A binder for this site on a DUF5131 family protein from the PVC group has a mixed surface to deal with. Aromatic and aliphatic side chains lie along the target's strands, with arginines and lysines among them and in the nearby loops. The problem is to cover the greasy parts while giving those charges acceptable neighbours.

The target sequence is: MSGIVRETPFQTHFLLLRPRMGVSIESEDFLSRIDHLRQCNAQIRFLSLEPLLGPLPKLDLKEIDWVIAGGESGPNARSVEVEWVREIRDQCLAAGVPHFFKQWGRLSNNPDETDPTAKENGGRAKGGRLLDGRTWNLS

The starting binder is a 115-residue nanobody: QVQLQESGGGLVQPGGSLRLSCAASGSILRLAEVGWYRQPPGKQREWVATIDFLDRTDYADSVKGRFAISRDNAKNTVYLQMNDLKPEDTAVYYCNARGKYGDSWGQGTQVTVSS

This is the structural model for those sequences.
């Protein structure tokens, strides 16, 4: 499932938020969506790497303003590997692109058994939200 | 840090409705994932509802169908419409904003549903 469909006849894979445009990339199979996003005239272009369902080691972040990443949550949620999450963070840091790490999705995905956010607020954290000891809130 | 202020709490009878507001200075709630949480008397804080960057919403099972979260970017405010209130909804309600300027909490607003 590629993302939220807005009421436009031409954009089944674009996430529209005025004046922002984004694309969902769950795995390498959808990387061409980034090229299409760059062709759009938007003030803010963002990537939604959620749910993250595979590695994305070769992201081209030119002209990308934000990256959002996270694991799948809910019934039958698929797993995410910590290495996939770290790769995205590291690529964003190297490119100077703000990165938001939303959640691990499931507790079993979280490599940090001590992460206090995994059990706060009656379980809302959906596996926790710390990546290597900190939050990543578009910073 | 974002400065958040909740309002709209109060005393209401079972079956009644309240609308909570979470306001911030500036335009920063449009750049945040915003959630409502509540702390019932003598219990730990628990999640109620979230609205993300893309206005996708999610709800705790205990409030689904009764509560609705929404965002008004022009007013830099997030709302929680609470309908069909029950005594177990009694709690201090907090908003949380997580985004570009960090992870911020308001000071809370009391909701009391009296039987």
């Amino acid at each position: 499932m590629s993302g939220i469909v807005r009421e436009t006849p031409f954009q089944t894979h674009f996430l529209l938020l005025r004046p922002r445009m984004g694309v969902s990339i769950e795995s390498e199979d959808f990387l061409s969506r980034i090229d299409h996003l760059r062709q759009c005239n938007a003030q803010i272009r963002f990537l939604s790497l959620e749910p993250l369902l595979g590695p994305l080691p070769k992201l081209d972040l030119k002209e990308i303003d934000w990256v959002i990443a996270g694991g799948e949550s809910g019934p039958n949620a698929r797993s995410v590997e910590v290495e996939w999450v770290r790769e995205i963070r590291d690529q964003c840091l190297a490119a100077g692109v703000p990165h938001f790490f939303k959640q691990w999705g499931r507790l079993s995905n979280n490599p940090d058994e001590t992460d206090p956010t995994a059990k706060e607020n009656g379980g809302r954290a959906k596996g926790g939200r710390l990546l290597d000891g900190r939050t990543w809130n578009l910073s | 840090q974002v400065q958040l202020q909740e309002s709209g709490g109060g005393l209401v009878q079972p079956g009644g409705s309240l609308r909570l507001s979470c306001a911030a200075s500036g335009s920063i709630l449009r750049l945040a994932e915003v959630g409502w949480y509540r702390q019932p008397p003598g219990k730990q804080r628990e999640w109620v509802a979230t609205i993300d960057f893309l206005d996708r919403t999610d709800y705790a099972d205990s409030v689904k169908g009764r509560f609705a979260i929404s965002r008004d970017n022009a007013k830099n405010t997030v709302y929680l419409q609470m309908n069909d209130l029950k005594p177990e909804d009694t709690a201090v309600y907090y908003c949380n904003a997580r985004g570009k300027y960090g992870d911020s909490w308001g000071q809370g607003t009391q909701v009391t549903v009296s039987s």

Residues are numbered sequentially along each chain, with no antibody numbering scheme. All structures and outcomes here come from computation, and none from experiment. Each variant is built on and compared with the best design so far, called the parent.

Where E33F and D55G are made together, the binder's predicted affinity drops steeply. In CDR1, E33 forms a salt bridge with the target's K102, while D55 in CDR2 has no steady partner. The variant finds no reliable pose. Phenylalanine cannot replace the charge pairing, a plausible cause, though the glycine may contribute too.

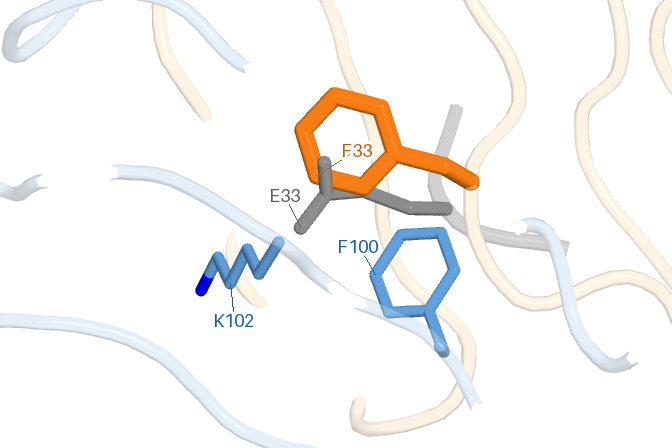
E33F beside the target's F100 and K102, with the old side chain gray, the new one orange and target residues blue, as in all close-ups. Only one of the repeated predictions is pictured each time, with dashes for its possible hydrogen bonds; the text goes by what most predictions agree on, which may be fewer bonds.

The E33P variant is expected to lose much of its affinity for the target. It also fails to settle into a pose, and here position 33 alone is responsible. Both replacements remove the carboxylate facing the target's K102, which suggests that the charge matters, although proline may also distort the backbone.

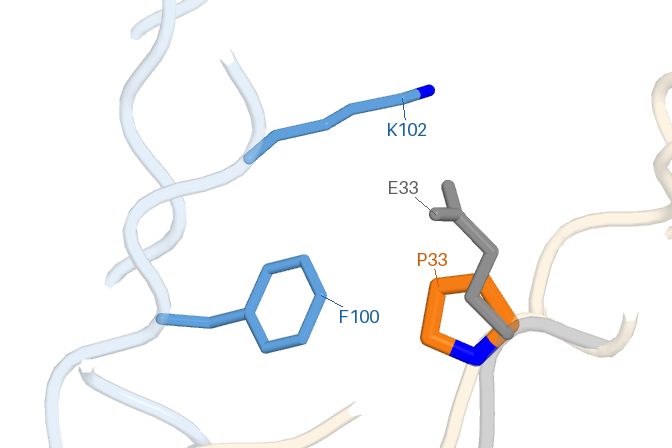
E33P laid onto the parent's pose, near the target's F100 and K102.

The D52V and D55F mutant should, by the model, bind far less avidly than the parent. D52 in CDR2 also pairs with the target's K102, and D55 has no regular contact. Trading both acids for hydrophobic residues leaves no dependable pose, and the blame cannot be divided.

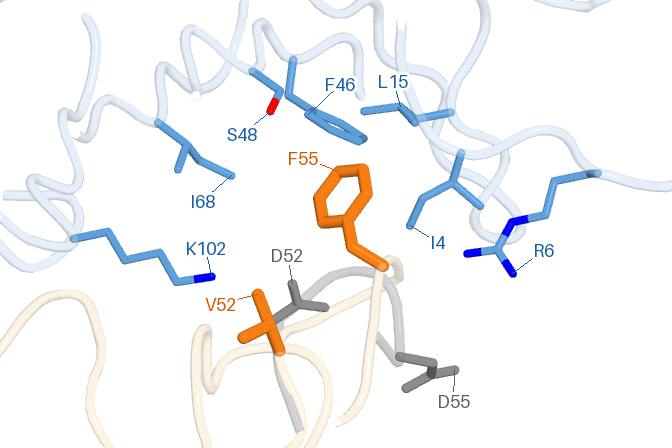
D52V and D55F laid onto the parent's pose, with target residues including F46, I68 and K102.

R30S improves predicted binding. The CDR1 arginine sits close to the target's R20, like charge against like, whereas serine makes no steady contact. Relief from that particular close approach is the likely benefit. The salt bridge from the binder's D52 to the target's K102 disappears as well, so it is evidently dispensable. R30S is carried forward.

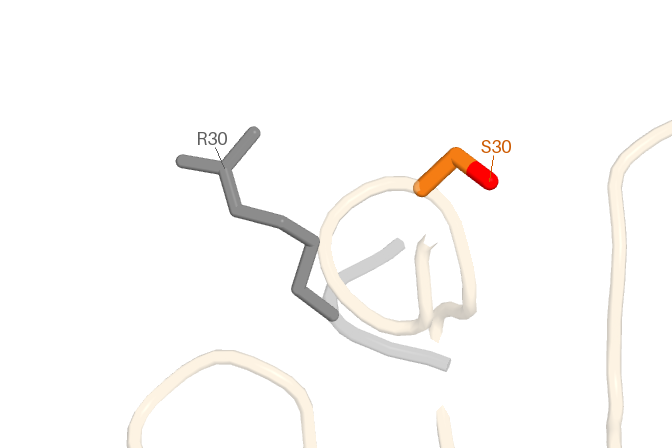
R30S with the parent laid onto the new pose, and no target residue near enough to draw.

Once A32F and R98M are in the sequence, predicted affinity is lower. A32 in CDR1 rests against the target's F100, N137 and L138, but phenylalanine holds none of these contacts. In CDR3, R98 hydrogen bonds to the target's N137 and the backbone of F101 and K102. Methionine gives up those bonds and lies against the target's F100 and R124 in a shifted pose. Either change could be the costly one.

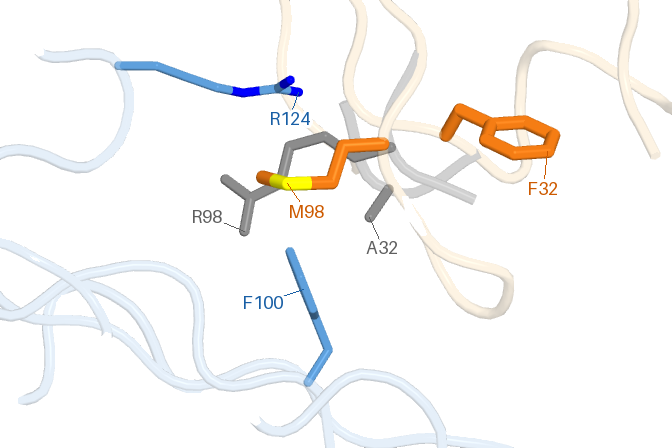
A32F and R98M near the target's F100 and R124, with the parent laid onto the new pose.

With A32Y and N96L, modelled affinity falls sharply. No convincing pose remains. N96 in CDR3 has no steady contact to lose, while tyrosine puts a ring where alanine fits against the target's F100, N137 and L138. Both aromatics at position 32 may be too bulky, though neither is tested alone.

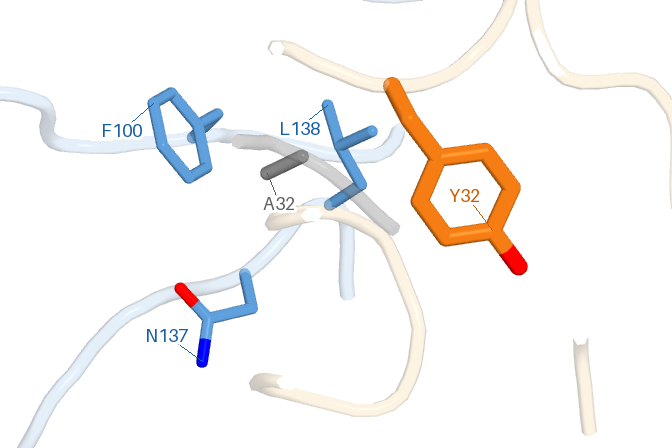
A32Y beside the target's F100, N137 and L138.

The variant carrying D58Y and G102T is predicted to suffer a large loss of affinity. D58 in CDR2 forms a salt bridge with the target's K126, and the binder's G102 in CDR3 only grazes the target's T135 and N137. The model cannot place this variant with confidence. The missing charge or a less flexible CDR3 could be responsible.

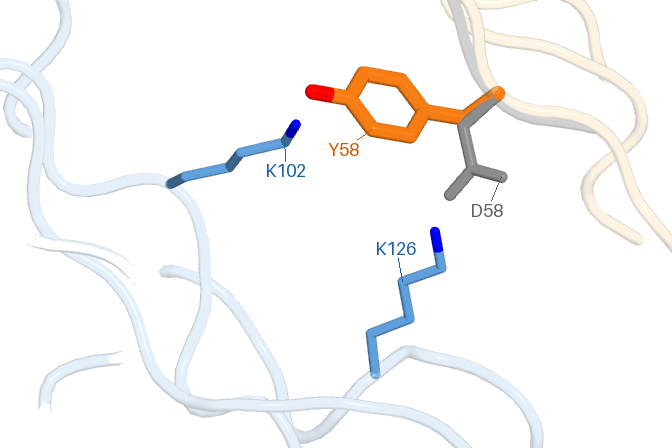
D58Y laid onto the parent's pose, near the target's K102 and K126.

The F53S and R98V mutant is expected to bind more avidly than the parent. F53 in CDR2 covers the target's W66, I68, F100 and L138, whereas serine sits against F46. Valine gives up the hydrogen bonds of R98, but also takes a positive charge away from the target's R129, and nestles against F100, N137 and L138. The pose shifts, letting the binder's L29 and L31 make backbone hydrogen bonds to the target's R20. The smaller side chains seem to permit a better overall fit, and both are kept.

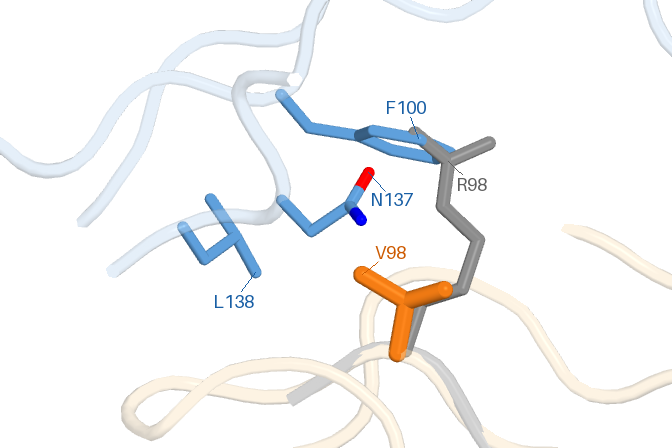
R98V against the target's F100, N137 and L138, with the parent laid onto the new pose.

V98Y together with G99Y greatly weakens predicted binding. Tyrosine at 98 still meets the target's F100 and N137 but loses L138, and the pose moves. At 99, tyrosine merely brushes the target's N137 and L138, as glycine does. The extra bulk in CDR3 appears to buy no useful packing.

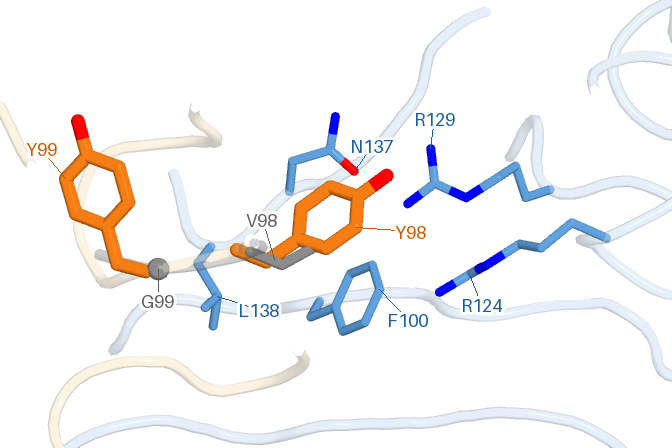
V98Y and G99Y among the target's F100, R124, R129, N137 and L138.

Once S53Y and G99V are in place, computed affinity is much lower. Serine's contact with the target's F46 expands, with tyrosine, to include W66, I68 and hydrogen bonds to S48 and E50. Valine at 99 stays peripheral. Elsewhere, the binder's E33 loses its salt bridge to the target's K102. More contacts at one residue need not make a better interface, though either change may be at fault.

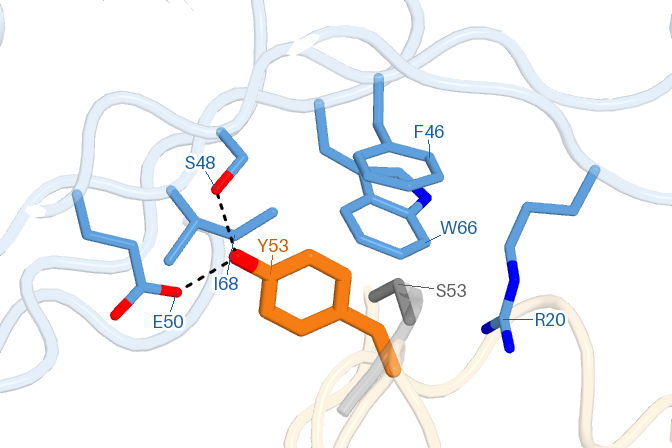
S53Y among the target's R20, F46, S48, E50, W66 and I68.

Where S53W is made alone, predicted affinity plunges. Tryptophan keeps the contact with the target's F46 and spreads onto G22, V23 and S48. However, the binder's E33 comes off the target's F100, and its R56 loses hold of S48 and E50. A large side chain at 53 probably unsettles its neighbours in this pose.

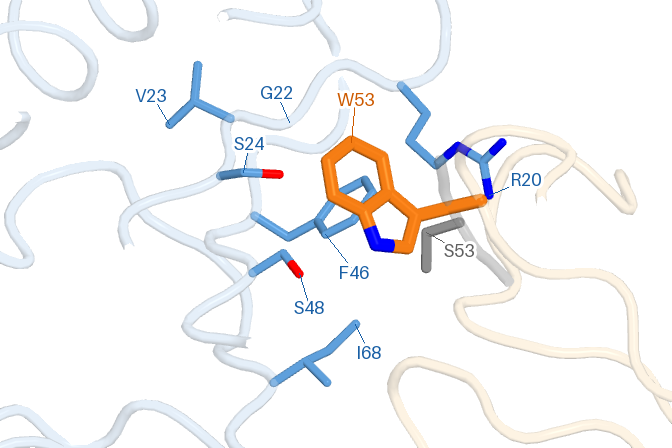
S53W near the target's R20, G22, V23, F46 and S48.

The Y101E and D103E variant is predicted to gain affinity. Position 101 stays at the fringe of the interface, just touching the target's S139. In the parent, D103 only skims the target's N137, whereas glutamate, one carbon longer, forms a salt bridge with R129. That restores a pairing the starting design had and is the likeliest explanation, though it is not isolated. Both CDR3 changes join the parent.

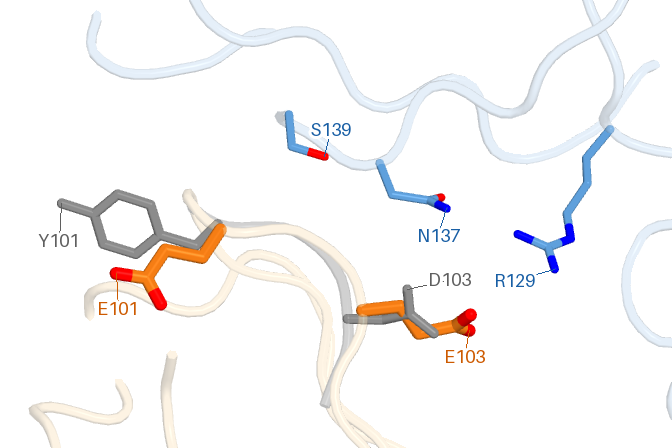
Y101E and D103E with the target's R129, N137 and S139.

The S53Q and E101I mutant should bind far more weakly than the parent, according to the model. Glutamine retains serine's contact with the target's F46 and backbone hydrogen bond to R20, and adds W66 and I68. Isoleucine, like glutamate, hardly meets the target's S139. Meanwhile, the binder's E103 loses its bridge to the target's R129, and its T50 loses a hydrogen bond to R124. These distant losses may outweigh the added packing.

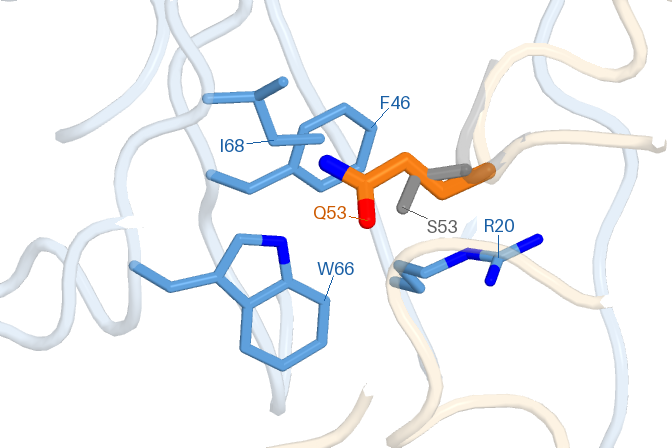
S53Q beside the target's R20, F46, W66 and I68.

S30R combined with S53R severely weakens modelled binding. S30 lightly touches the target's I44 and W66, while S53 sits on F46 and bonds to R20 through its backbone. With the arginines, no trustworthy pose emerges. Repulsion from the target's R20 and crowding at 53 are both plausible.

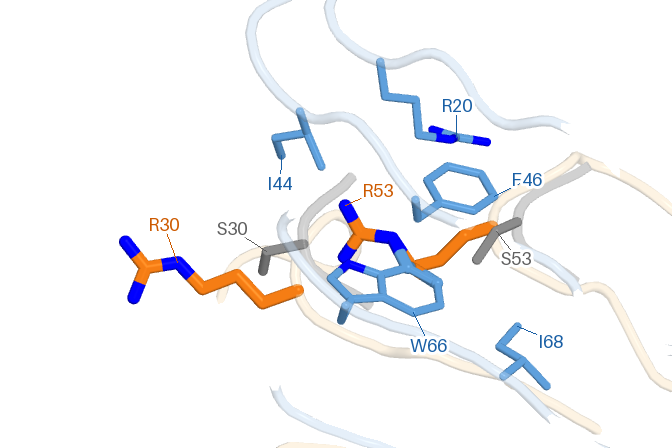
S30R and S53R near the target's R20, I44, F46, W66 and I68.

Once V98L is introduced, expected affinity is far lower. Valine touches the target's F100, N137 and L138, but leucine keeps only F100. The binder's R45, T50 and E103 also lose their polar links to the target's N121, R124 and R129, respectively. Leucine is just as greasy and only one carbon larger, so this position appears to select for size and shape.

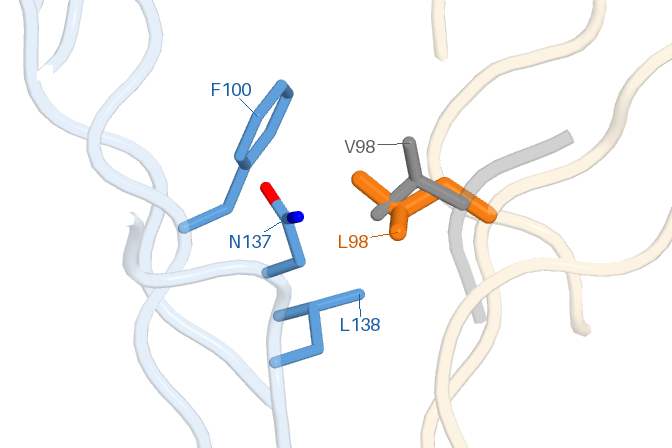
V98L beside the target's F100, N137 and L138.

With S30K and L54F, predicted affinity climbs. Lysine, like serine, makes only glancing contact with the target's I44 and W66, so a positive charge can be accommodated at 30 in this pose. In CDR2, leucine touches the target's G22 and F46, and phenylalanine extends the coverage to V23 and S48. The binder's D55 also gains a salt bridge with the target's R20. A flat ring lying across the strands is an appealing explanation, but the credit belongs to the pair, and both are retained.

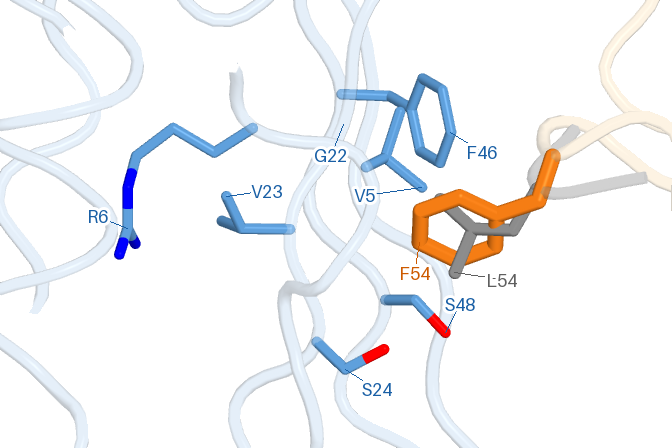
L54F against target residues including G22, V23, F46 and S48.

The V98W and K100L variant is expected to lose a great deal of affinity. Tryptophan lies against the target's F100 and R129, abandoning valine's contacts with N137 and L138. In CDR3, the binder's K100 forms a salt bridge with the target's D65, which leucine exchanges for contact with W66. The binder's S53 and D55 also lose their links to the target's R20. Excess bulk and the missing charge probably both count.

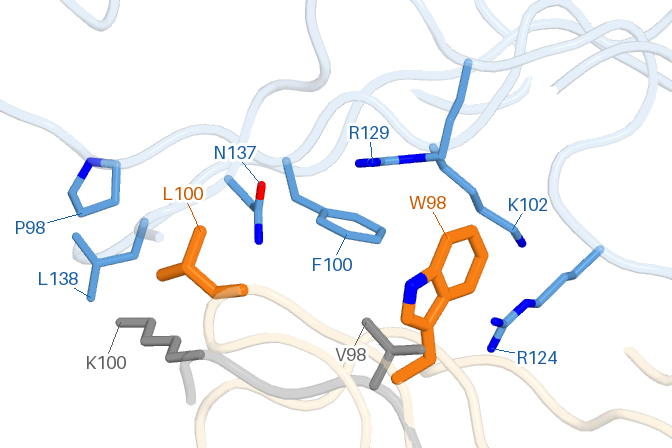
V98W and K100L near target residues including F100, R129, N137 and L138, with the parent laid onto the new pose.

The best design overall carries R30K, F53S, L54F, R98V, Y101E and D103E. It is predicted to bind far better than the starting nanobody, with a confidently modelled interface.

Its sequence is: QVQLQESGGGLVQPGGSLRLSCAASGSILKLAEVGWYRQPPGKQREWVATIDSFDRTDYADSVKGRFAISRDNAKNTVYLQMNDLKPEDTAVYYCNAVGKEGESWGQGTQVTVSS

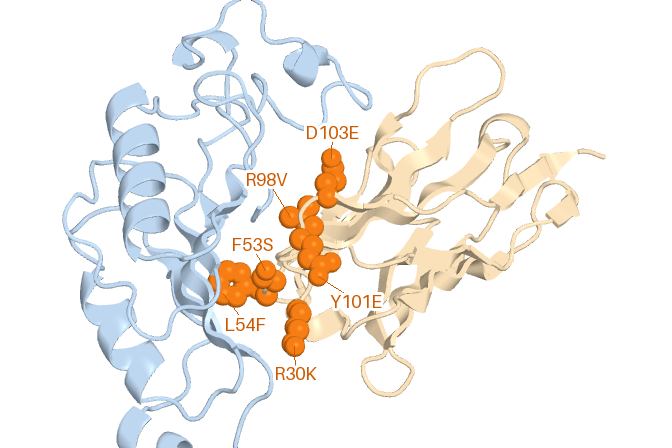
The final complex, with the target pale blue, the binder pale orange and side chains that differ from the start as orange spheres.

The predictions favor a binder whose hydrophobic contacts are carefully sized. Position 98 suits a compact, branched valine against the target's F100, N137 and L138. Position 53 suits a small serine, which sits on the target's F46 and hydrogen bonds to W66. The aromatic ring fits next door at 54, across the target's G22, V23, F46 and S48, while alanine at 32 rests on W66.

Around that core, the predictions favor complementary charges: the binder's E33 with the target's K102, D55 with R20, E103 with R129, and K100 with D65. The backbones of the binder's L29, L31 and S53 also hold the target's R20, and framework residues Y37, R45 and W47 meet the target loop carrying N121 and R124.

The things to avoid are enlarging positions 53 or 98, removing the acid at 33, and bringing an arginine at 30 close to the target's R20. Aromatics at 32 and larger residues at 99 also look unpromising, although they appear only in paired changes.